# Shaping a helical minibinder against a WXG100 protein

The target is a WXG100 family type VII secretion target from Erwiniaceae, and the sequence used here may be just one domain of the protein. Its binding site is a long, mostly helical surface, where leucines and aromatic side chains lie among polar and charged ones.

Target sequence: MSLSLAEHLQRYRDDIARQLQEVESRRASLTASWYRLRENWQGEGADAFHQAFHRALSRFDSQAERLQRMLPQLDVALENLRAHFNSEG

The binder has 65 residues and meets this surface with two helices, the second supplying most of the contact.

Starting binder: MSLSEDFRTLRRARERAYRAFARRARGSGVKREVREGFEAFLESLEDLERAYEELERRLAEYRRR

Predicted starting complex, target first:
Amino acid sequence: MSLSLAEHLQRYRDDIARQLQEVESRRASLTASWYRLRENWQGEGADAFHQAFHRALSRFDSQAERLQRMLPQLDVALENLRAHFNSEG
Amino acid sequence: MSLSEDFRTLRRARERAYRAFARRARGSGVKREVREGFEAFLESLEDLERAYEELERRLAEYRRR
Repeated sequence: MSLSLAEHLQRYRDDIARQLQEVESRRASLTASWYRLRENWQGEGADAFHQAFHRALSRFDSQAERLQRMLPQLDVALENLRAHFNSEG
Repeated sequence: MSLSEDFRTLRRARERAYRAFARRARGSGVKREVREGFEAFLESLEDLERAYEELERRLAEYRRR
């Protein structure tokens, strides 16, 4: 039995939100691991890695922010979709 | 900037870090604390990469609907 359009969109929104929370949790753990490693790893190789790492994280943070802004837009769409079905009822 | 480009950048950073660490290990005298810290960092990086790969997979699946 297939779900209604509203139920499919709700599951999609919830799956995205859950995965974004996992990404943010792993992102925080990675930052903590980096600081611990930096305490004991110094030099030209560590500096080069640090710059590449920082650039990659900045790009990830930007993409995560865009996806986070999508969640309230999906919530509005869900509210409108459910209100439409109720009014036609 | 696409998530695929971000994954490639992180993967390259991990490979650079591993190669730099391998060069130090060949020179001998790498402390256990540094080795353990580096391994933990790589594991955290792999976890983040895996979380992003799962997110990308779910976005692609739902966009077909």

All structures and binding outcomes here come from computation rather than experiment. Each step makes one or two substitutions in the baseline, the best design so far, and only an improvement is carried forward.

## Helix 2 and the hydrophobic face

Step 1 is L55V, late in binder helix 2, where the leucine rests against target I16, Q19 and L67. Given this substitution, the variant is expected to fall short of the baseline in binding. No reliable bound arrangement emerges, so its contacts are unknown. Valine branches close to the backbone and suits a helix less well than leucine, which may matter more than its smaller size.

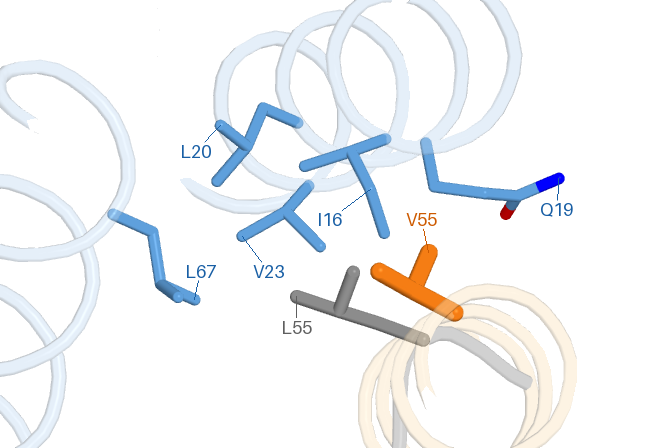
L55V is laid onto the earlier design's pose, with the old side chain gray, the new one orange, and target I16, Q19, L20, V23 and L67 blue. These views use one predicted model apiece and draw its polar contacts as dashes; only those that persist from model to model count as bonds in the text.

Step 2 pairs V34H with Y52W. Binder V34 touches target N40, while binder Y52 lies against target V23 and F60 and hydrogen-bonds to the latter's backbone. As far as predicted binding goes, the pair is roughly neutral, and the baseline stays. The histidine adds a hydrogen bond to target N40. The tryptophan extends to target Q63, A64 and L67 but gives up the backbone bond, and binder L10 loses target F60. Gains and losses may cancel.

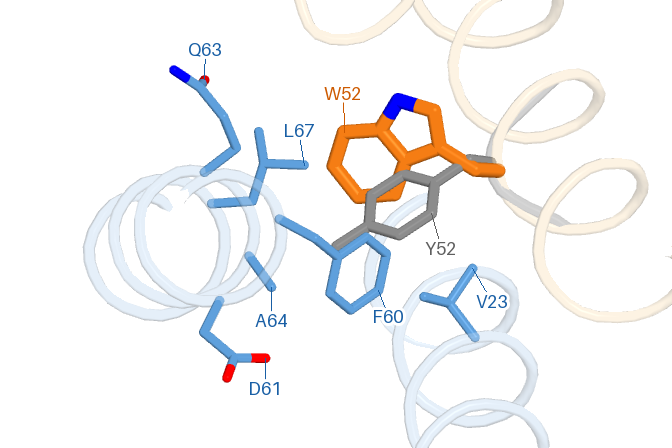
Y52W is shown with target V23, F60, D61, Q63, A64 and L67.

Step 3 combines F38Y and L45Y. Binder F38 sits against target L37 and W41, and binder L45 against target L30. When you put both tyrosines into the binder, predicted affinity falls. The variant cannot be placed with confidence. Hydroxyl groups may be costly among these nonpolar neighbours, though this step cannot divide the blame.

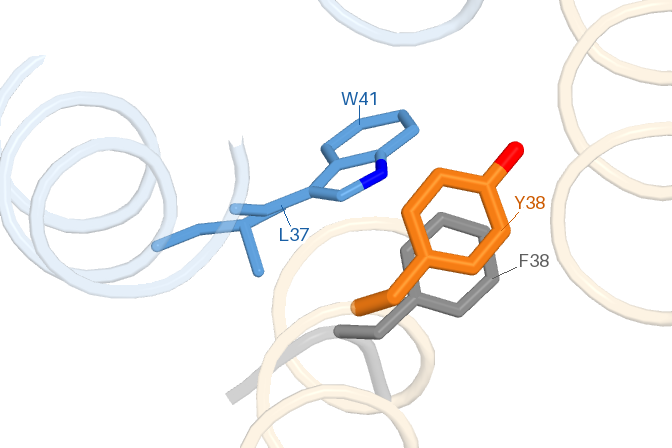
F38Y is shown beside target L37 and W41.

## Around target L30

Step 4 makes D6H and F41V. Binder D6, in helix 1, only grazes target R59 and Q63, whereas binder F41, in helix 2, nestles among target L30, S33, W34, L37, F49 and F53. Computed against the baseline, the outcome is negative for binding. There is no dependable complex to inspect. Valine probably cannot fill the space the ring occupied, although D6H may contribute too.

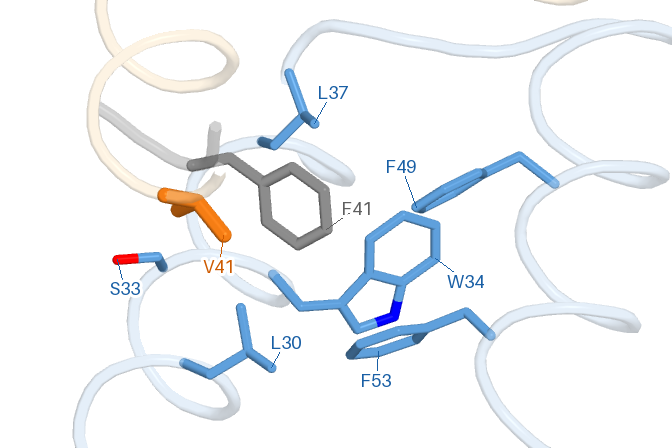
F41V is laid onto the earlier design's pose among target L30, S33, W34, L37, F49 and F53.

Step 5 joins R24F with S44A. Binder R24, in helix 1, has no lasting contact with the target, and binder S44, in helix 2, touches target L30. In this variant, modelled recognition of the target is poorer. Its position on the target is uncertain. An exposed phenylalanine or the loss of the serine hydroxyl could each be responsible.

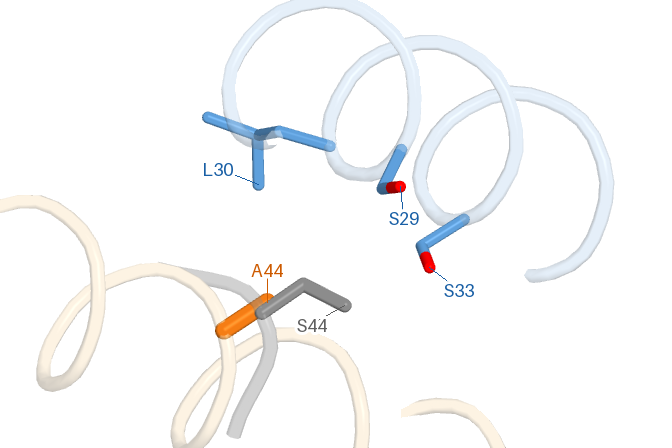
S44A is laid onto the earlier design's pose near target S29, L30 and S33.

Step 6 introduces S44N and Y62F. The serine contacts target L30, and the tyrosine, near the end of helix 2, leans on target Y12. Given these substitutions, the variant is expected to surpass the baseline in binding by a wide margin, and it becomes the new baseline.

Binder N44 touches target S29 and L30 and hydrogen-bonds to both the S29 backbone and S33. Binder F62 keeps target Y12 and adds L9. Elsewhere, binder R14 gains target F49, while binder F41 loses target S33. The amide plausibly reaches polar partners that serine cannot, and phenylalanine may suit a leucine neighbour better than tyrosine does. Neither substitution is tested alone, so the credit belongs to the pair.

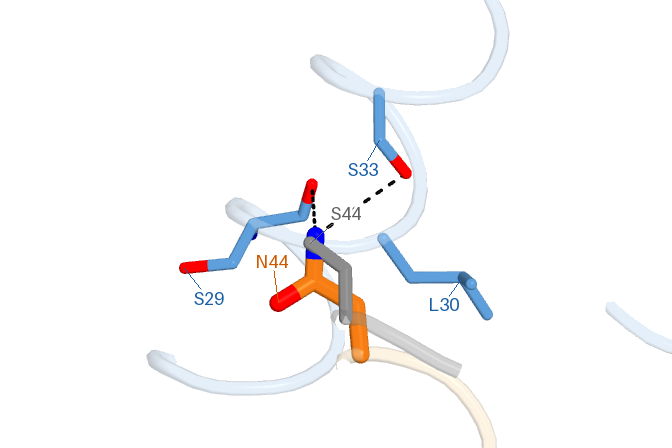
S44N is shown with target S29, L30 and S33.

Step 7 is L48F, in the middle of helix 2, where the leucine meets target V23, R26, R27 and F60. For predicted binding, the substitution is detrimental. The ring keeps those partners and adds target L30, but contacts shift elsewhere. Binder R24, F41 and R65 gain target W41, L37 and Y12 respectively, while binder F7, R14 and F21 lose target F60, F49 and W41. The extra bulk may unseat helix 1, a reminder to look beyond the substituted residue.

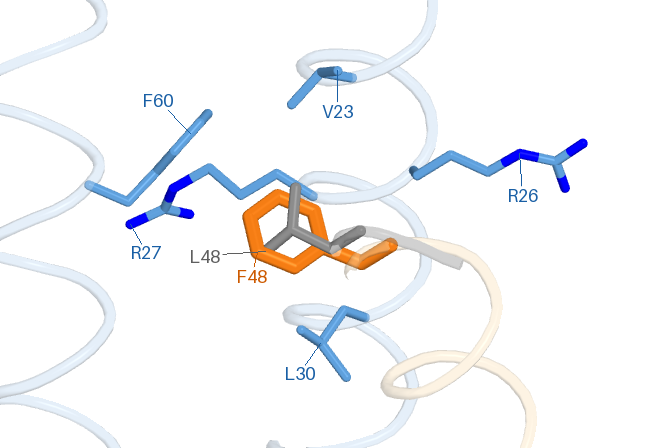
L48F is shown among target V23, R26, R27, L30 and F60.

## Toward either end of helix 2

Step 8 makes L59F, replacing a leucine that contacts target I16, L67 and M70. When you put phenylalanine here, predicted affinity falls sharply. No trustworthy pose results. A rigid ring may be too large for this aliphatic patch.

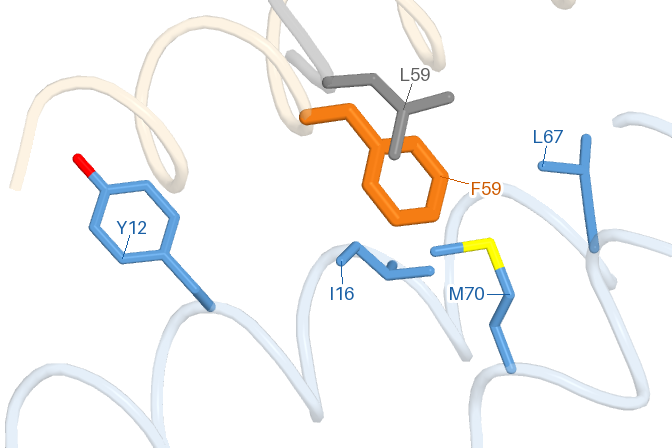
L59F is shown with target Y12, I16, L67 and M70.

Step 9 tries F38Y alone, at the binder ring that lies against target L37 and W41. Compared with the baseline, the computed outcome is strongly negative for binding. Tyrosine touches the same residues, so the contacts do not explain the loss. One possibility is that its hydroxyl is shielded from water without finding a hydrogen-bond partner.

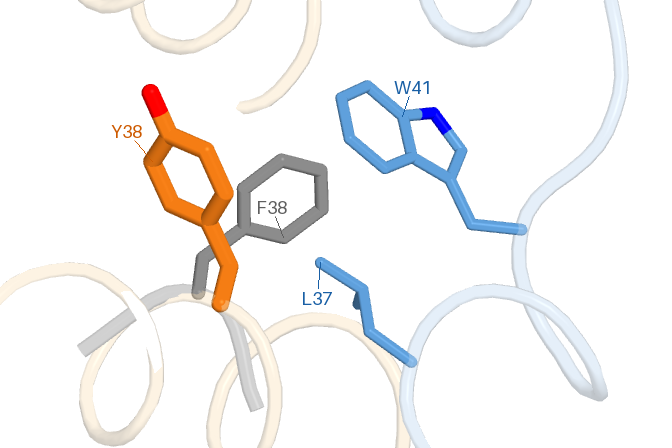
F38Y is shown against target L37 and W41.

Step 10 is V30R, early in helix 2, where the valine makes no consistent contact with the target. In this variant, predicted recognition is better, and V30R joins the baseline. The arginine both touches and hydrogen-bonds to target N40. Its length and polar tip probably let it bridge a gap that valine cannot.

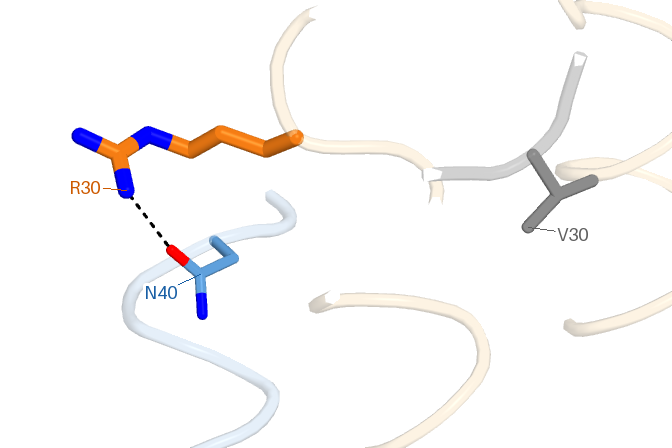
V30R is shown near target N40, with the old binder laid onto the new pose.

## Along helix 1

Step 11 combines A17V and E33I. Binder A17, in helix 1, fits against target W41 and F49, and binder E33, in helix 2, touches target N40. With both changes, the variant is expected to bind far less well than the baseline. The isoleucine keeps target N40, but the valine loses F49. Binder M1 and L3 also lose target Q63, and binder F7 loses target F60, although binder D6 and F41 gain target A56 and S33 respectively. Valine may wedge helix 1 out of place, but its effect cannot be separated from that of E33I.

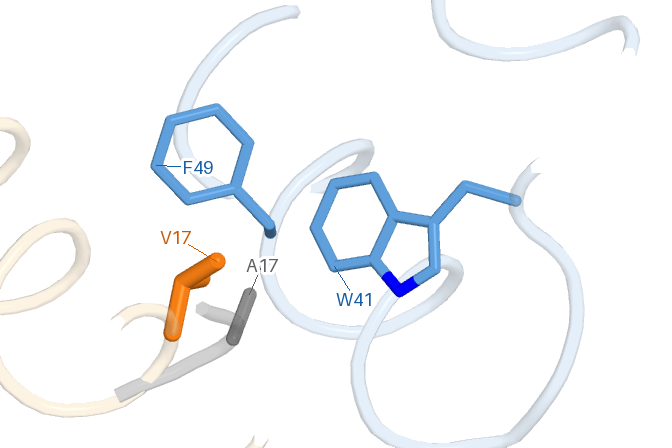
A17V is shown beside target W41 and F49.

Step 12 makes L3V at the start of helix 1, where the leucine spans target R59, F60 and Q63. As far as modelled binding goes, this is highly detrimental. Valine retains only target Q63. Binder D6 picks up target F60, and binder L55 loses target L20. The shorter side chain seems unable to secure this end of the helix.

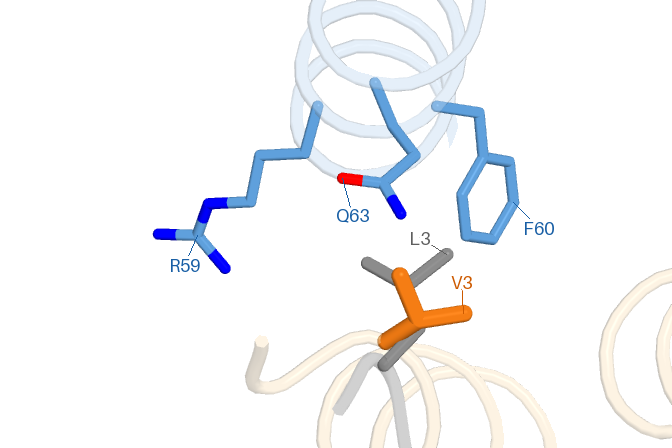
L3V is shown with target R59, F60 and Q63.

## Between target I16 and L67

Step 13 is L55Y, at a binder leucine that now touches target I16, Q19, L20 and L67. When you put tyrosine in its place, predicted affinity drops steeply. The ring loses target L20 but hydrogen-bonds to the L67 backbone, and binder R58 gains a backbone hydrogen bond with target Y12. Meanwhile, binder M1, R30 and R58 lose their packing against target Q63, N40 and Q19 respectively. Accommodating the ring probably costs more than the new bonds return.

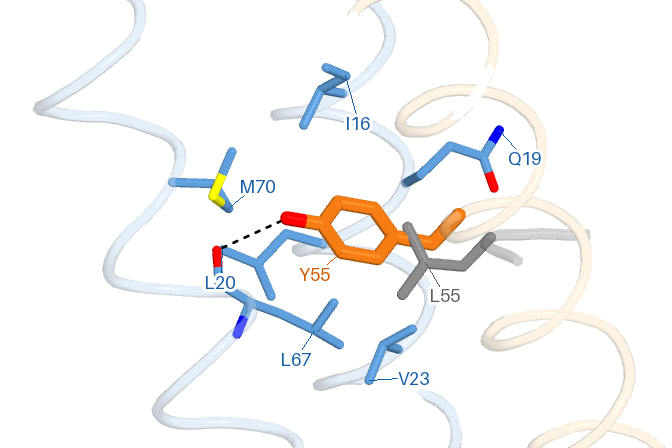
L55Y is shown among target I16, Q19, L20, V23, L67 and M70.

Step 14 tries L55A on the same leucine, with the same neighbours. The computed outcome is about flat for binding, so the baseline keeps leucine. Alanine only brushes target Q19, L20 and V23, while binder L10 and L45 gain target F60 and binder Y52 gains target A64. Closer packing elsewhere may compensate. Taken with valine and tyrosine, this suggests that position 55 needs an unobtrusive, helix-friendly residue more than extensive contact.

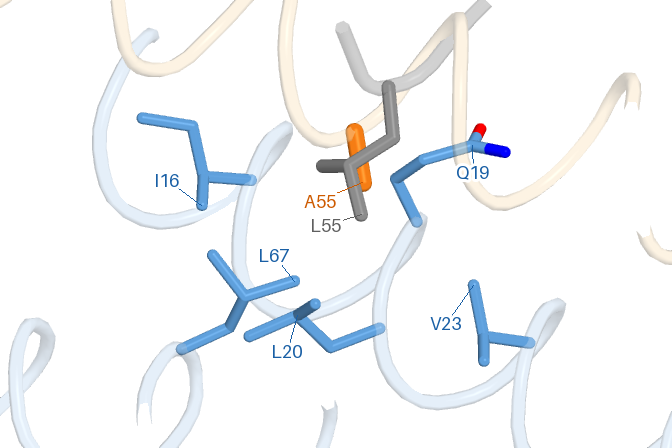
L55A is shown with target I16, Q19, L20, V23 and L67.

## The target's aromatic residues, from W41 to F60

Step 15 makes F7W in helix 1, where the phenylalanine rests on target F60. In this variant, predicted recognition is much poorer. The binder has no well-defined placement, leaving the cause uncertain, but the larger indole may not fit where a phenyl ring does.

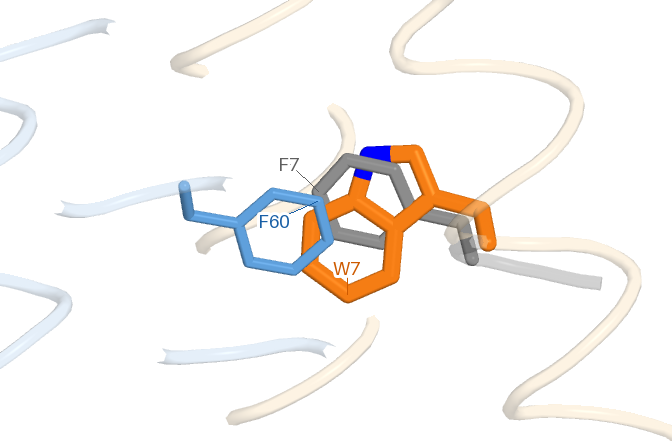
F7W is shown beside target F60.

Step 16 is V34T in helix 2, where the valine now touches target N40 and the loop residue W41. Given this substitution, the variant is expected to surpass the baseline in binding, and it is carried forward. Threonine stays against target W41 and hydrogen-bonds to the N40 backbone, while binder R30 stops packing against N40. Threonine is shaped much like valine, so it likely adds a polar bond without demanding more room.

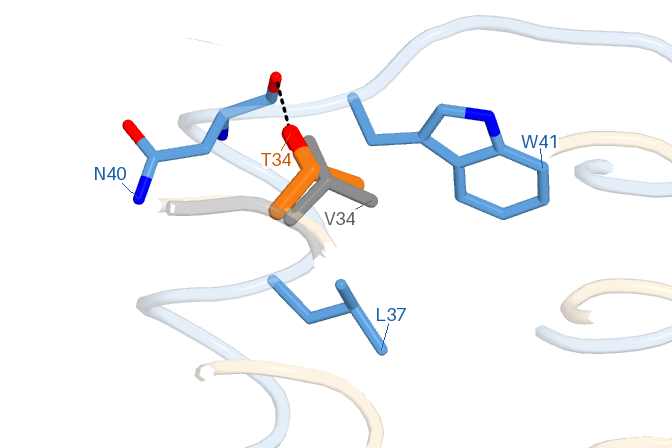
V34T is shown with target L37, N40 and W41.

Step 17 pairs L10F with Y52F. Binder L10, in helix 1, sits among target F49, A52, F53 and A56. Binder Y52 contacts target V23 and F60 and bonds to the F60 backbone. For predicted binding, the pair is severely detrimental. No reliable complex emerges. Crowding at position 10 and removal of the tyrosine hydroxyl are both plausible causes.

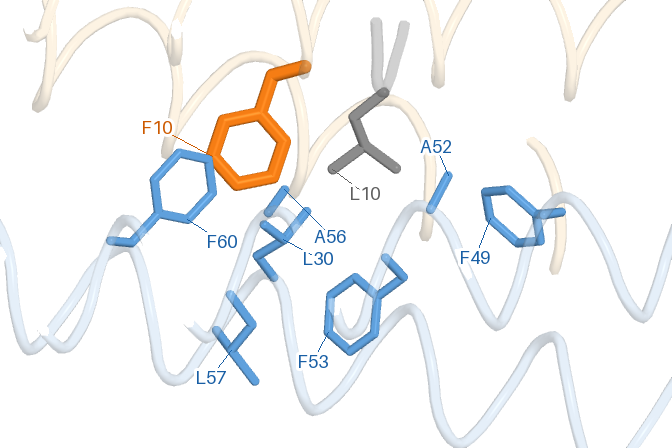
L10F is laid onto the earlier design's pose among target L30, F49, A52, F53, A56, L57 and F60.

Step 18 makes L10F alone, replacing the leucine that meets target F49, A52, F53 and A56. When you put in just this ring, predicted affinity again falls sharply. The pose is again unresolved, perhaps because phenylalanine overfills the space. L10F is therefore enough to cause a large loss, and the effect of Y52F remains unknown.

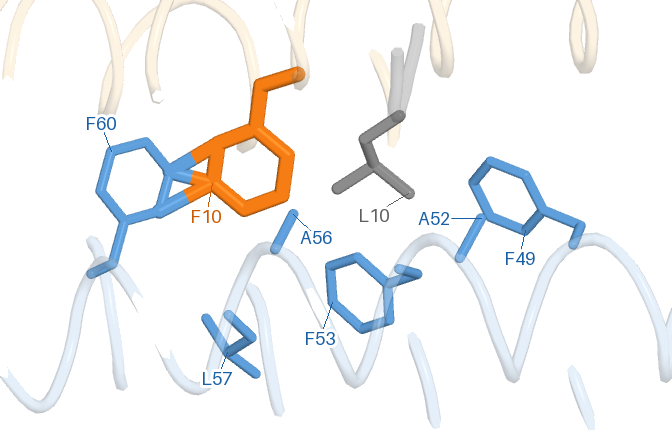
L10F is shown with target F49, A52, F53, A56, L57 and F60.

## The whole interface

The best design is the one from step 16, carrying V30R, V34T, S44N and Y62F. It is predicted to bind far better than the starting binder, and its interface is modelled with confidence.

Final binder: MSLSEDFRTLRRARERAYRAFARRARGSGRKRETREGFEAFLENLEDLERAYEELERRLAEFRRR

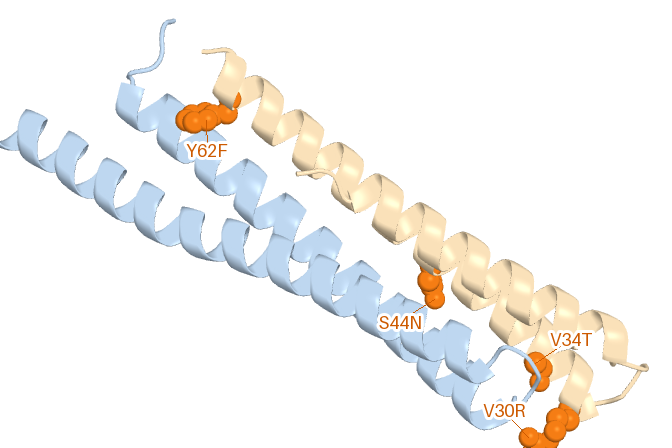
The whole final complex is shown with the target pale blue, the binder pale orange, and side chains that differ from the start as orange spheres.

The predictions favor a closely fitted hydrophobic core. On binder helix 1, that means leucines at 3 and 10, phenylalanine at 7 and probably a small residue at 17. On helix 2, it means phenylalanine at 38 and probably at 41, and leucines at 48 and 59, with Y52 supplying both packing and a bond to the target backbone. Position 55 accepts leucine or alanine.

Around that core, they favor polar side chains that reach a hydrogen-bond partner: threonine at binder position 34, and asparagine at 44 in combination with phenylalanine at 62. Arginine at 30 helps when introduced, although its contact with target N40 does not persist in the final model.

They disfavor larger aromatic side chains at binder positions 7, 10, 48, 55 and 59, a ring hydroxyl at 38, and valine at 3 or 55. Against this target, predicted binding benefits most from preserving the core's fit and refining the contacts along its edges.